Engineer: The target is FlbT, a flagellar biosynthesis repressor from Alsobacter sp. KACC 23698, with this sequence: MPFLLELAAQEVIHVGRAVVTNAGDRTRLVIDGLLPILKQRDYLPPHAARSPAERIYVALQEMYLSGSDAAAPELMASTRDLVKQAPSARAQIAQISALVVDQQLYKALKLARALIKAPSSPPESQGSAPREPASQSGCQSG

The starting design is a 77-residue minibinder: QSKLIKELKEALEELAEEVQKNSGSKKAREFAETARDFFDAIWEEALSGKYSAKKIRRFIKFFRKQGKLYAKEAAKQ

Structure prediction before any mutation:
């Protein structure tokens, strides 16, 4: 299933470990493959992650883009820090953890993004089903 | 189900003990504490009946994989 996207001039998209920059005018791309994709607006630069929720996001992002569990220890450390600061987030953390062990890392990222936006919010945030982008958001290699 | 929860507890305790045995560094000690805290969160959810047996088996598999990776790194010396 091809992934269709529009990139502005100089806009970046992450494809696995590759970083693709549009060096020209605004254009449309079709990416046909099973690689993890993350748009510029969904990418959190690791050096910009300050809060525990942001560090959780970066760890999940690394696992998603790399296909490796190497960031799992950092994920667990960031989770501990968040629960210490905001015990009310335990339910959201449990949801994220369940998605990680089911290898649904893109969905876990979506929940973690909601955690950054409203860390005290209940789980009714936008952690529900992603709509239909043509993206292969399923790192469901399981 | 209580057999699976016991297996999950054992897998996490084995991971924590291996890290503690080899803990000569602050990082290793912090990892062991973090794994224990993460286990406690999963354990509470499992006891509340929120996780299916299939989900618990996936957690066991995940933690055994992490333990194997840790043991492999420790053996590299």
């Amino acid at each position: 299933m091809p992934f269709l996207l529009e990139l502005a001039a100089q806009e970046v998209i992450h494809v696995g470990r590759a970083v693709v920059t549009n060096a020209g005018d605004r254009t449309r791309l079709v990416i046909d493959g099973l690689l993890p994709i993350l748009k510029q607006r969904d990418y959190l630069p690791p050096h910009a992650a300050r809060s525990p929720a942001e560090r959780i996001y970066v760890a999940l992002q690394e696992m998603y883009l790399s296909g490796s569990d190497a960031a799992a220890p950092e994920l667990m450390a960031s989770t501990r820090d968040l629960v210490k600061q905001a015990p009310s987030a335990r339910a959201q953390i449990a949801q994220i953890s369940a998605l990680v062990v089911d290898q649904q890392l893109y969905k876990a990222l979506k929940l973690a993004r909601a955690l950054i936006k409203a860390p005290s919010s209940p789980p009714e945030s936008q952690g529900s089903a992603p709509r239909e982008p043509a993206s292969q958001s399923g790192c469901q290699s399981g | 189900q209580s057999k699976l929860i016991k297996e999950l507890k054992e897998a996490l305790e084995e991971l924590a003990e291996e890290v503690q045995k080899n803990s000569g560094s602050k990082k290793a000690r912090e990892f062991a504490e973090t794994a224990r805290d993460f286990f406690d969160a999963i354990w509470e959810e499992a006891l509340s009946g929120k996780y299916s047996a299939k989900k618990i088996r996936r957690f066991i598999k995940f933690f055994r994989k992490q333990g194997k990776l840790y043991a492999k790194e420790a053996a590299k010396q």

Where does it sit?

Analyst: Its second and third helices lie against a mostly helical FlbT surface, where nonpolar residues such as Met76, Ile93 and Val101 mix with charged Asp69, Arg80, Arg90 and Asp102. Every structure and effect here is a computed prediction, unconfirmed by experiment.

Engineer: Each mutant is compared with the template, the best design so far. What does E30K/E45A do?

Analyst: It ranks about the same. In binder helix 2, Ala45 gives up Glu45's contact with target Ala94, while position 30 has no stable partner before or after. That Ala94 contact seems dispensable here.

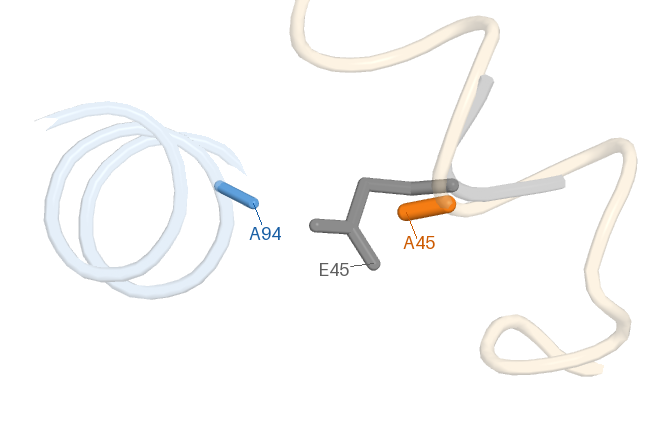
E45A beside target Ala94, with the old side chain gray, the new one orange and the target blue. In every panel, a dashed line is a polar contact in that particular model; the discussion ignores those that don't recur across predictions.

Engineer: And E33D/R58E?

Analyst: Predicted affinity is lower. Binder Glu33 has no regular contact, but Arg58 in helix 3 rests on target Val101 and forms a salt bridge with Asp102. Glutamate could repel that aspartate, though the mutant's placement is too uncertain to tell.

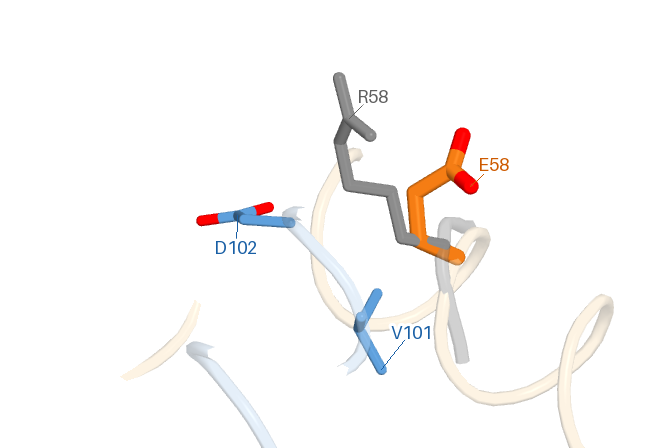
R58E with target Val101 and Asp102.

Engineer: What about D37E/F62T?

Analyst: It ranks worse. The template's Asp37 pairs with target Arg80, and its Phe62 covers target Val101. Lengthening the acid or removing the ring might be responsible, but the mutant has no reliable pose to inspect.

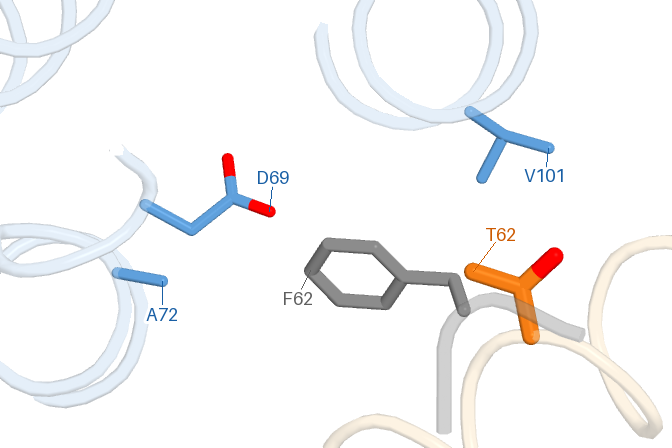
F62T with target Asp69, Ala72 and Val101.

Engineer: How does S2A/T34D fare?

Analyst: The predicted effect is neutral. Like threonine, binder Asp34 lies against target Met76 and Ala77, and it adds a salt bridge to Arg80, with no evident benefit. Position 2, in helix 1, stays out of the interface.

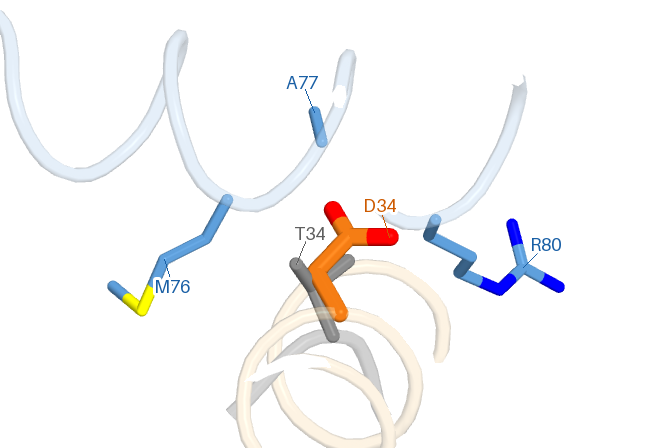
T34D with target Met76, Ala77 and Arg80.

Engineer: And E33D/F62E?

Analyst: It ranks lower. Its pose is uncertain, but replacing the binder's Phe62 ring with a charge beside nonpolar target Val101 is plausibly costly. A share for E33D cannot be excluded.

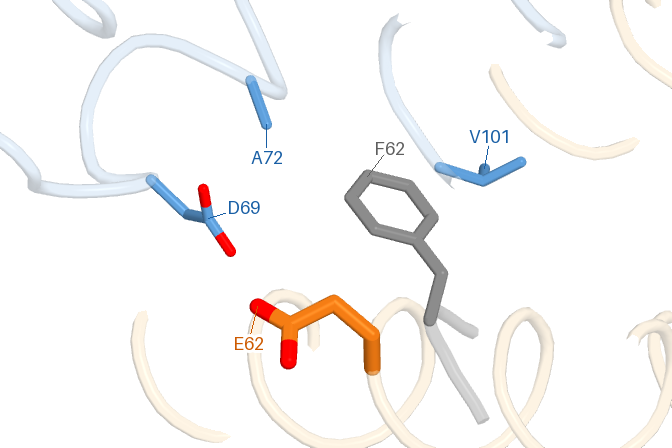
F62E laid onto the template's pose, with target Asp69, Ala72 and Val101.

Engineer: What happens with E44D/Y51L?

Analyst: The predicted effect is negative. In the template, Glu44 only grazes target Arg90, while the loop residue Tyr51 hydrogen-bonds to the backbone of target Ala94. Leucine's side chain cannot make that bond, a possible cause, although the mutant cannot be placed with confidence.

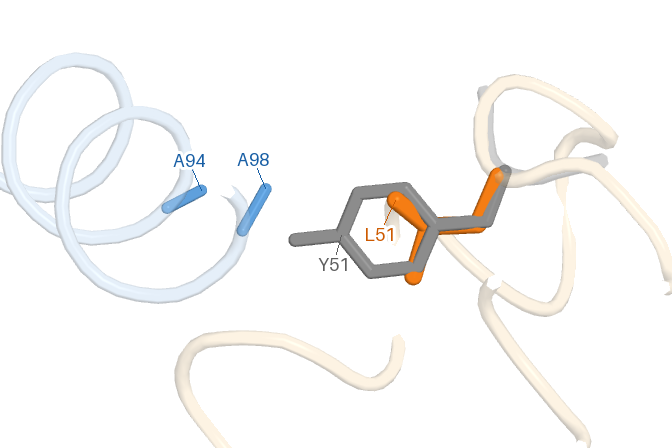
Y51L laid onto the template's pose, with target Ala94 and Ala98.

Engineer: What about T34D/D37T?

Analyst: It ranks far better and becomes the template. The salt bridge to target Arg80 shifts one turn along binder helix 2, from position 37 to Asp34, while Thr37 nestles against target Arg80 and Val83. Binder Glu33 also reaches Arg80, and Phe38 gains target Leu75. Since T34D is neutral alongside S2A, the gain probably needs Thr37, alone or with Asp34. Threonine's methyl group may suit the nonpolar stem of arginine while a neighboring acid meets its charge.

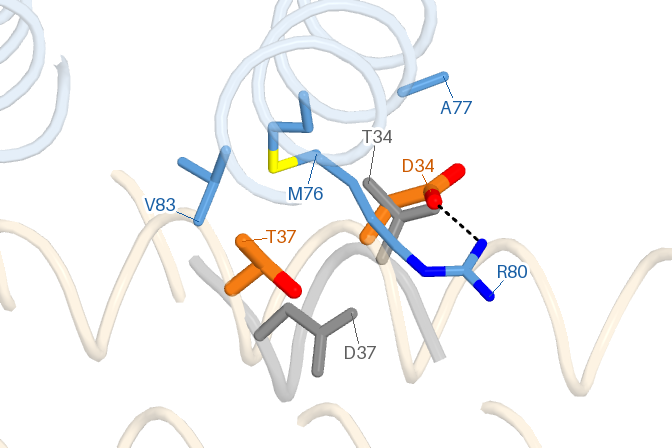
T34D/D37T with target Met76, Ala77, Arg80 and Val83.

Engineer: And A41I/K61R?

Analyst: Predicted affinity is higher, so both edits join the template. In helix 2, Ala41 touches only target Ile93, whereas the bulkier Ile41 spans Arg90, Ile93 and Ala94. Binder Glu44 also gains a salt bridge to Arg90. Position 61 has no lasting contact either way, so fuller packing is the likelier explanation, but the edits are not tested separately.

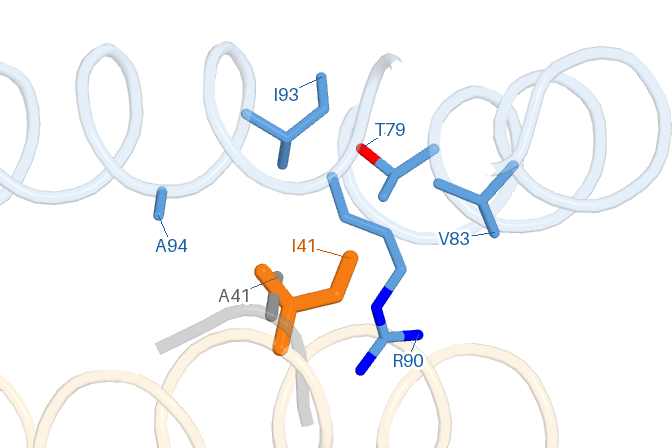
A41I with target Val83, Arg90, Ile93 and Ala94.

Engineer: What does G24T/L47Q do?

Analyst: The rank is essentially unchanged, and the template stays. Neither the binder's loop position 24 nor its helix 2 position 47 engages the target, before or after.

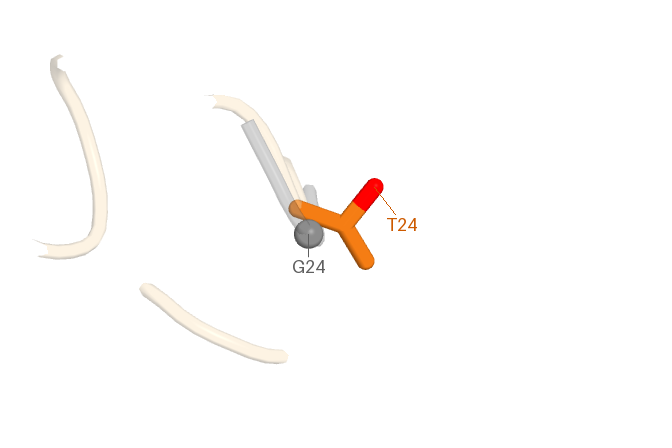
G24T, with no target residue near enough to draw.

Engineer: How about E33Y/E45D?

Analyst: This mutant ranks worse. Binder Tyr33 still leans on target Arg80 but lacks glutamate's salt bridge, and the shorter Asp45 hardly reaches target Ala94. The binder's Tyr51 also loses its hydrogen bond. Any of these losses could contribute.

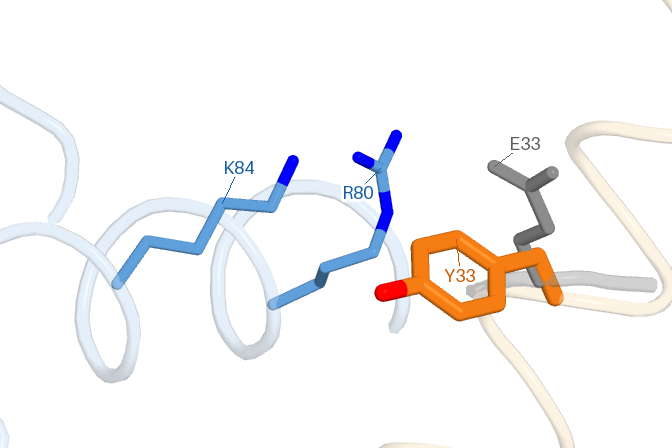
E33Y with target Arg80 and Lys84.

Engineer: And S23T/E33A?

Analyst: Predicted affinity holds level. Binder loop position 23 remains without a partner, and Ala33 touches target Arg80 without the salt bridge. That bridge therefore looks expendable, perhaps because binder Glu30 and Asp34 also pair with Arg80, and its loss alone is unlikely to explain the previous mutant.

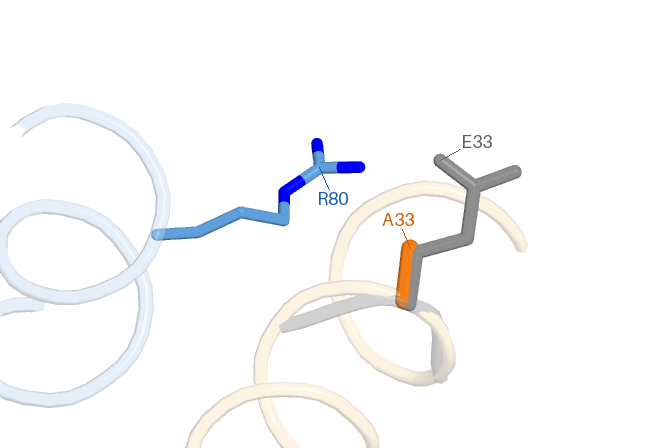
E33A with target Arg80.

Engineer: What comes of E30D/K55R?

Analyst: It ranks alongside the template. The shorter binder Asp30 loses the bridge to target Arg80, again suggesting that one acid can be spared. In helix 3, Arg55 does what lysine does, contacting target Ala98 and pairing with Asp102. Binder Tyr51's hydrogen bond disappears here without apparent cost.

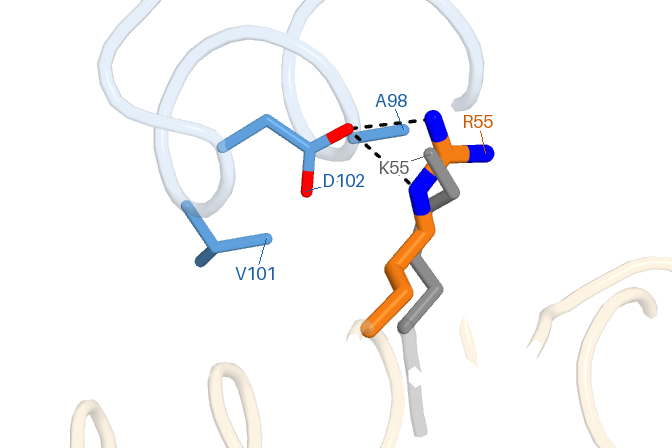
K55R with target Ala98, Val101 and Asp102.

Engineer: And F38Y/K72R?

Analyst: The predicted effect is negligible. Binder Tyr38 keeps phenylalanine's seat among target Leu75, Met76, Thr79 and Ser97, and adds a hydrogen bond to Ser97. That bond may only repay the cost of taking a hydroxyl out of water. Binder position 72 stays off the interface.

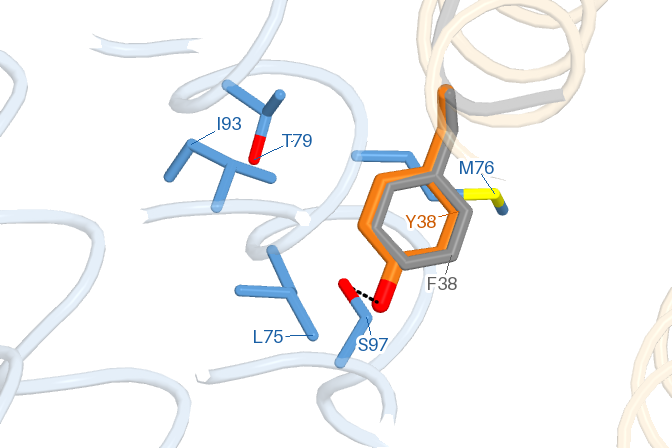
F38Y with target Leu75, Met76, Thr79 and Ser97.

Engineer: How does E33R/Y51I compare?

Analyst: Predicted affinity is lower. Binder Arg33 puts a positive charge next to target Arg80, and Ile51 loses the bond to target Ala94. Binder Phe38, Ile41 and Gln66 also shed some packing. Repulsion and loss of the tyrosine are both plausible causes, and this pair cannot separate them.

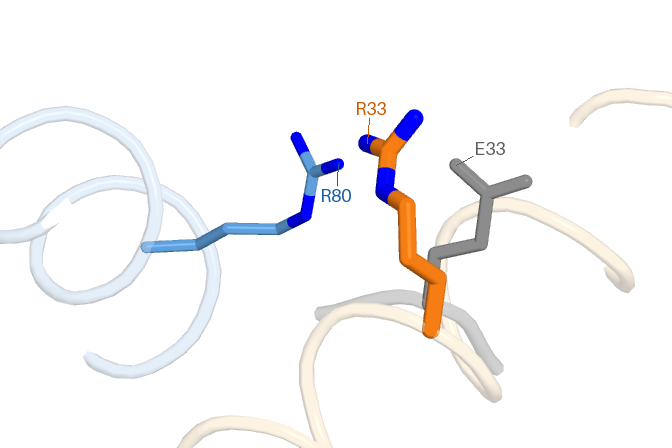
E33R with target Arg80.

Engineer: What about I41V/K55V?

Analyst: It ranks about the same. Binder Val41 reaches the same target residues as isoleucine, so a smaller branched side chain seems enough. Val55 keeps target Ala98 but loses the bridge to Asp102, which binder Lys54 picks up, perhaps compensating.

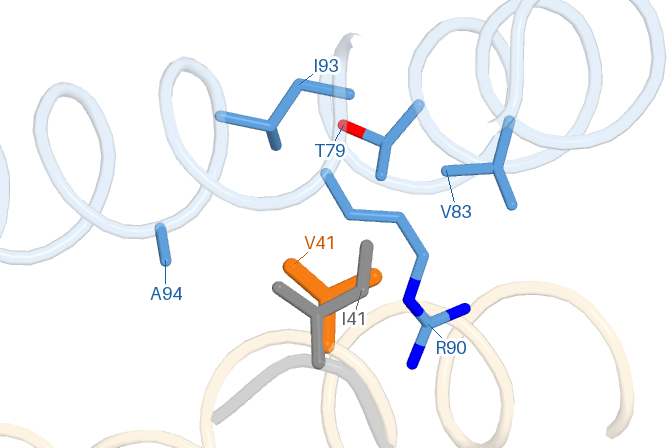
I41V with target Val83, Arg90, Ile93 and Ala94.

Engineer: And K55Y/F59T?

Analyst: It ranks far worse. In helix 3, Phe59 lies across target Ser97, Ala98 and Val101, whereas the small Thr59 merely brushes Val101. Binder Tyr55 touches target Ala98, Val101 and Asp102 but forms no salt bridge, and binder Ile41, Tyr51 and Arg58 lose contacts too. As valine is tolerated at 55, the missing Phe59 ring is the stronger suspect, though tyrosine's bulk may contribute.

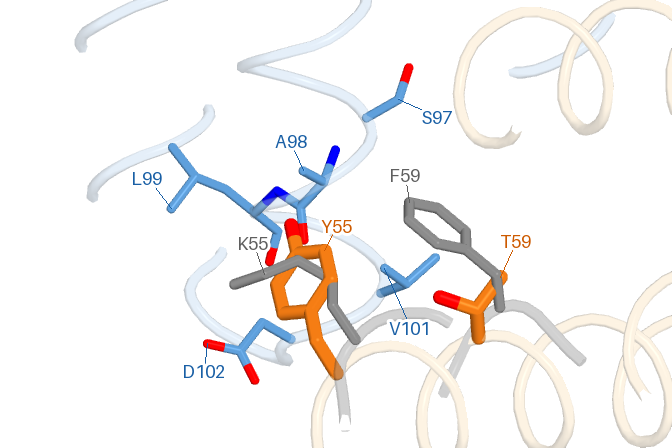
K55Y/F59T with target Ser97, Ala98, Val101 and Asp102.

Engineer: Which design ranks highest overall?

Analyst: The template carrying T34D/D37T/A41I/K61R, which ranks far better than the start and has a confidently predicted interface: QSKLIKELKEALEELAEEVQKNSGSKKAREFAEDARTFFDIIWEEALSGKYSAKKIRRFIRFFRKQGKLYAKEAAKQ

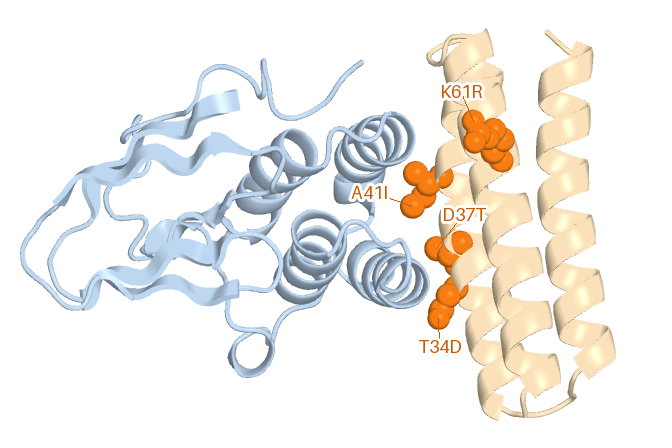
The final complex, with the target pale blue, the binder pale orange and the T34D/D37T/A41I/K61R side chains as orange spheres.

Engineer: So what does this target want from a binder?

Analyst: The predictions favor a nonpolar center edged with complementary charges. Binder Phe31, Phe38, Phe59 and Phe62 cover the target surface around Met76, Ser97 and Val101, with tyrosine tolerated at 38. A branched isoleucine or valine at binder position 41 suits target Ile93 and Ala94. Facing target Arg80, the favored arrangement is Asp34 with Thr37. At the edges, binder Glu44 meets target Arg90, Lys55 and Arg58 meet target Asp102, and Lys65 meets target Asp69, though individual salt bridges can sometimes be spared.

The predictions disfavor small or charged replacements for the binder's helix 3 rings, aliphatic replacements for its Tyr51, and like charges facing target Arg80 or Asp102. Each of those cautions is inferred from paired edits.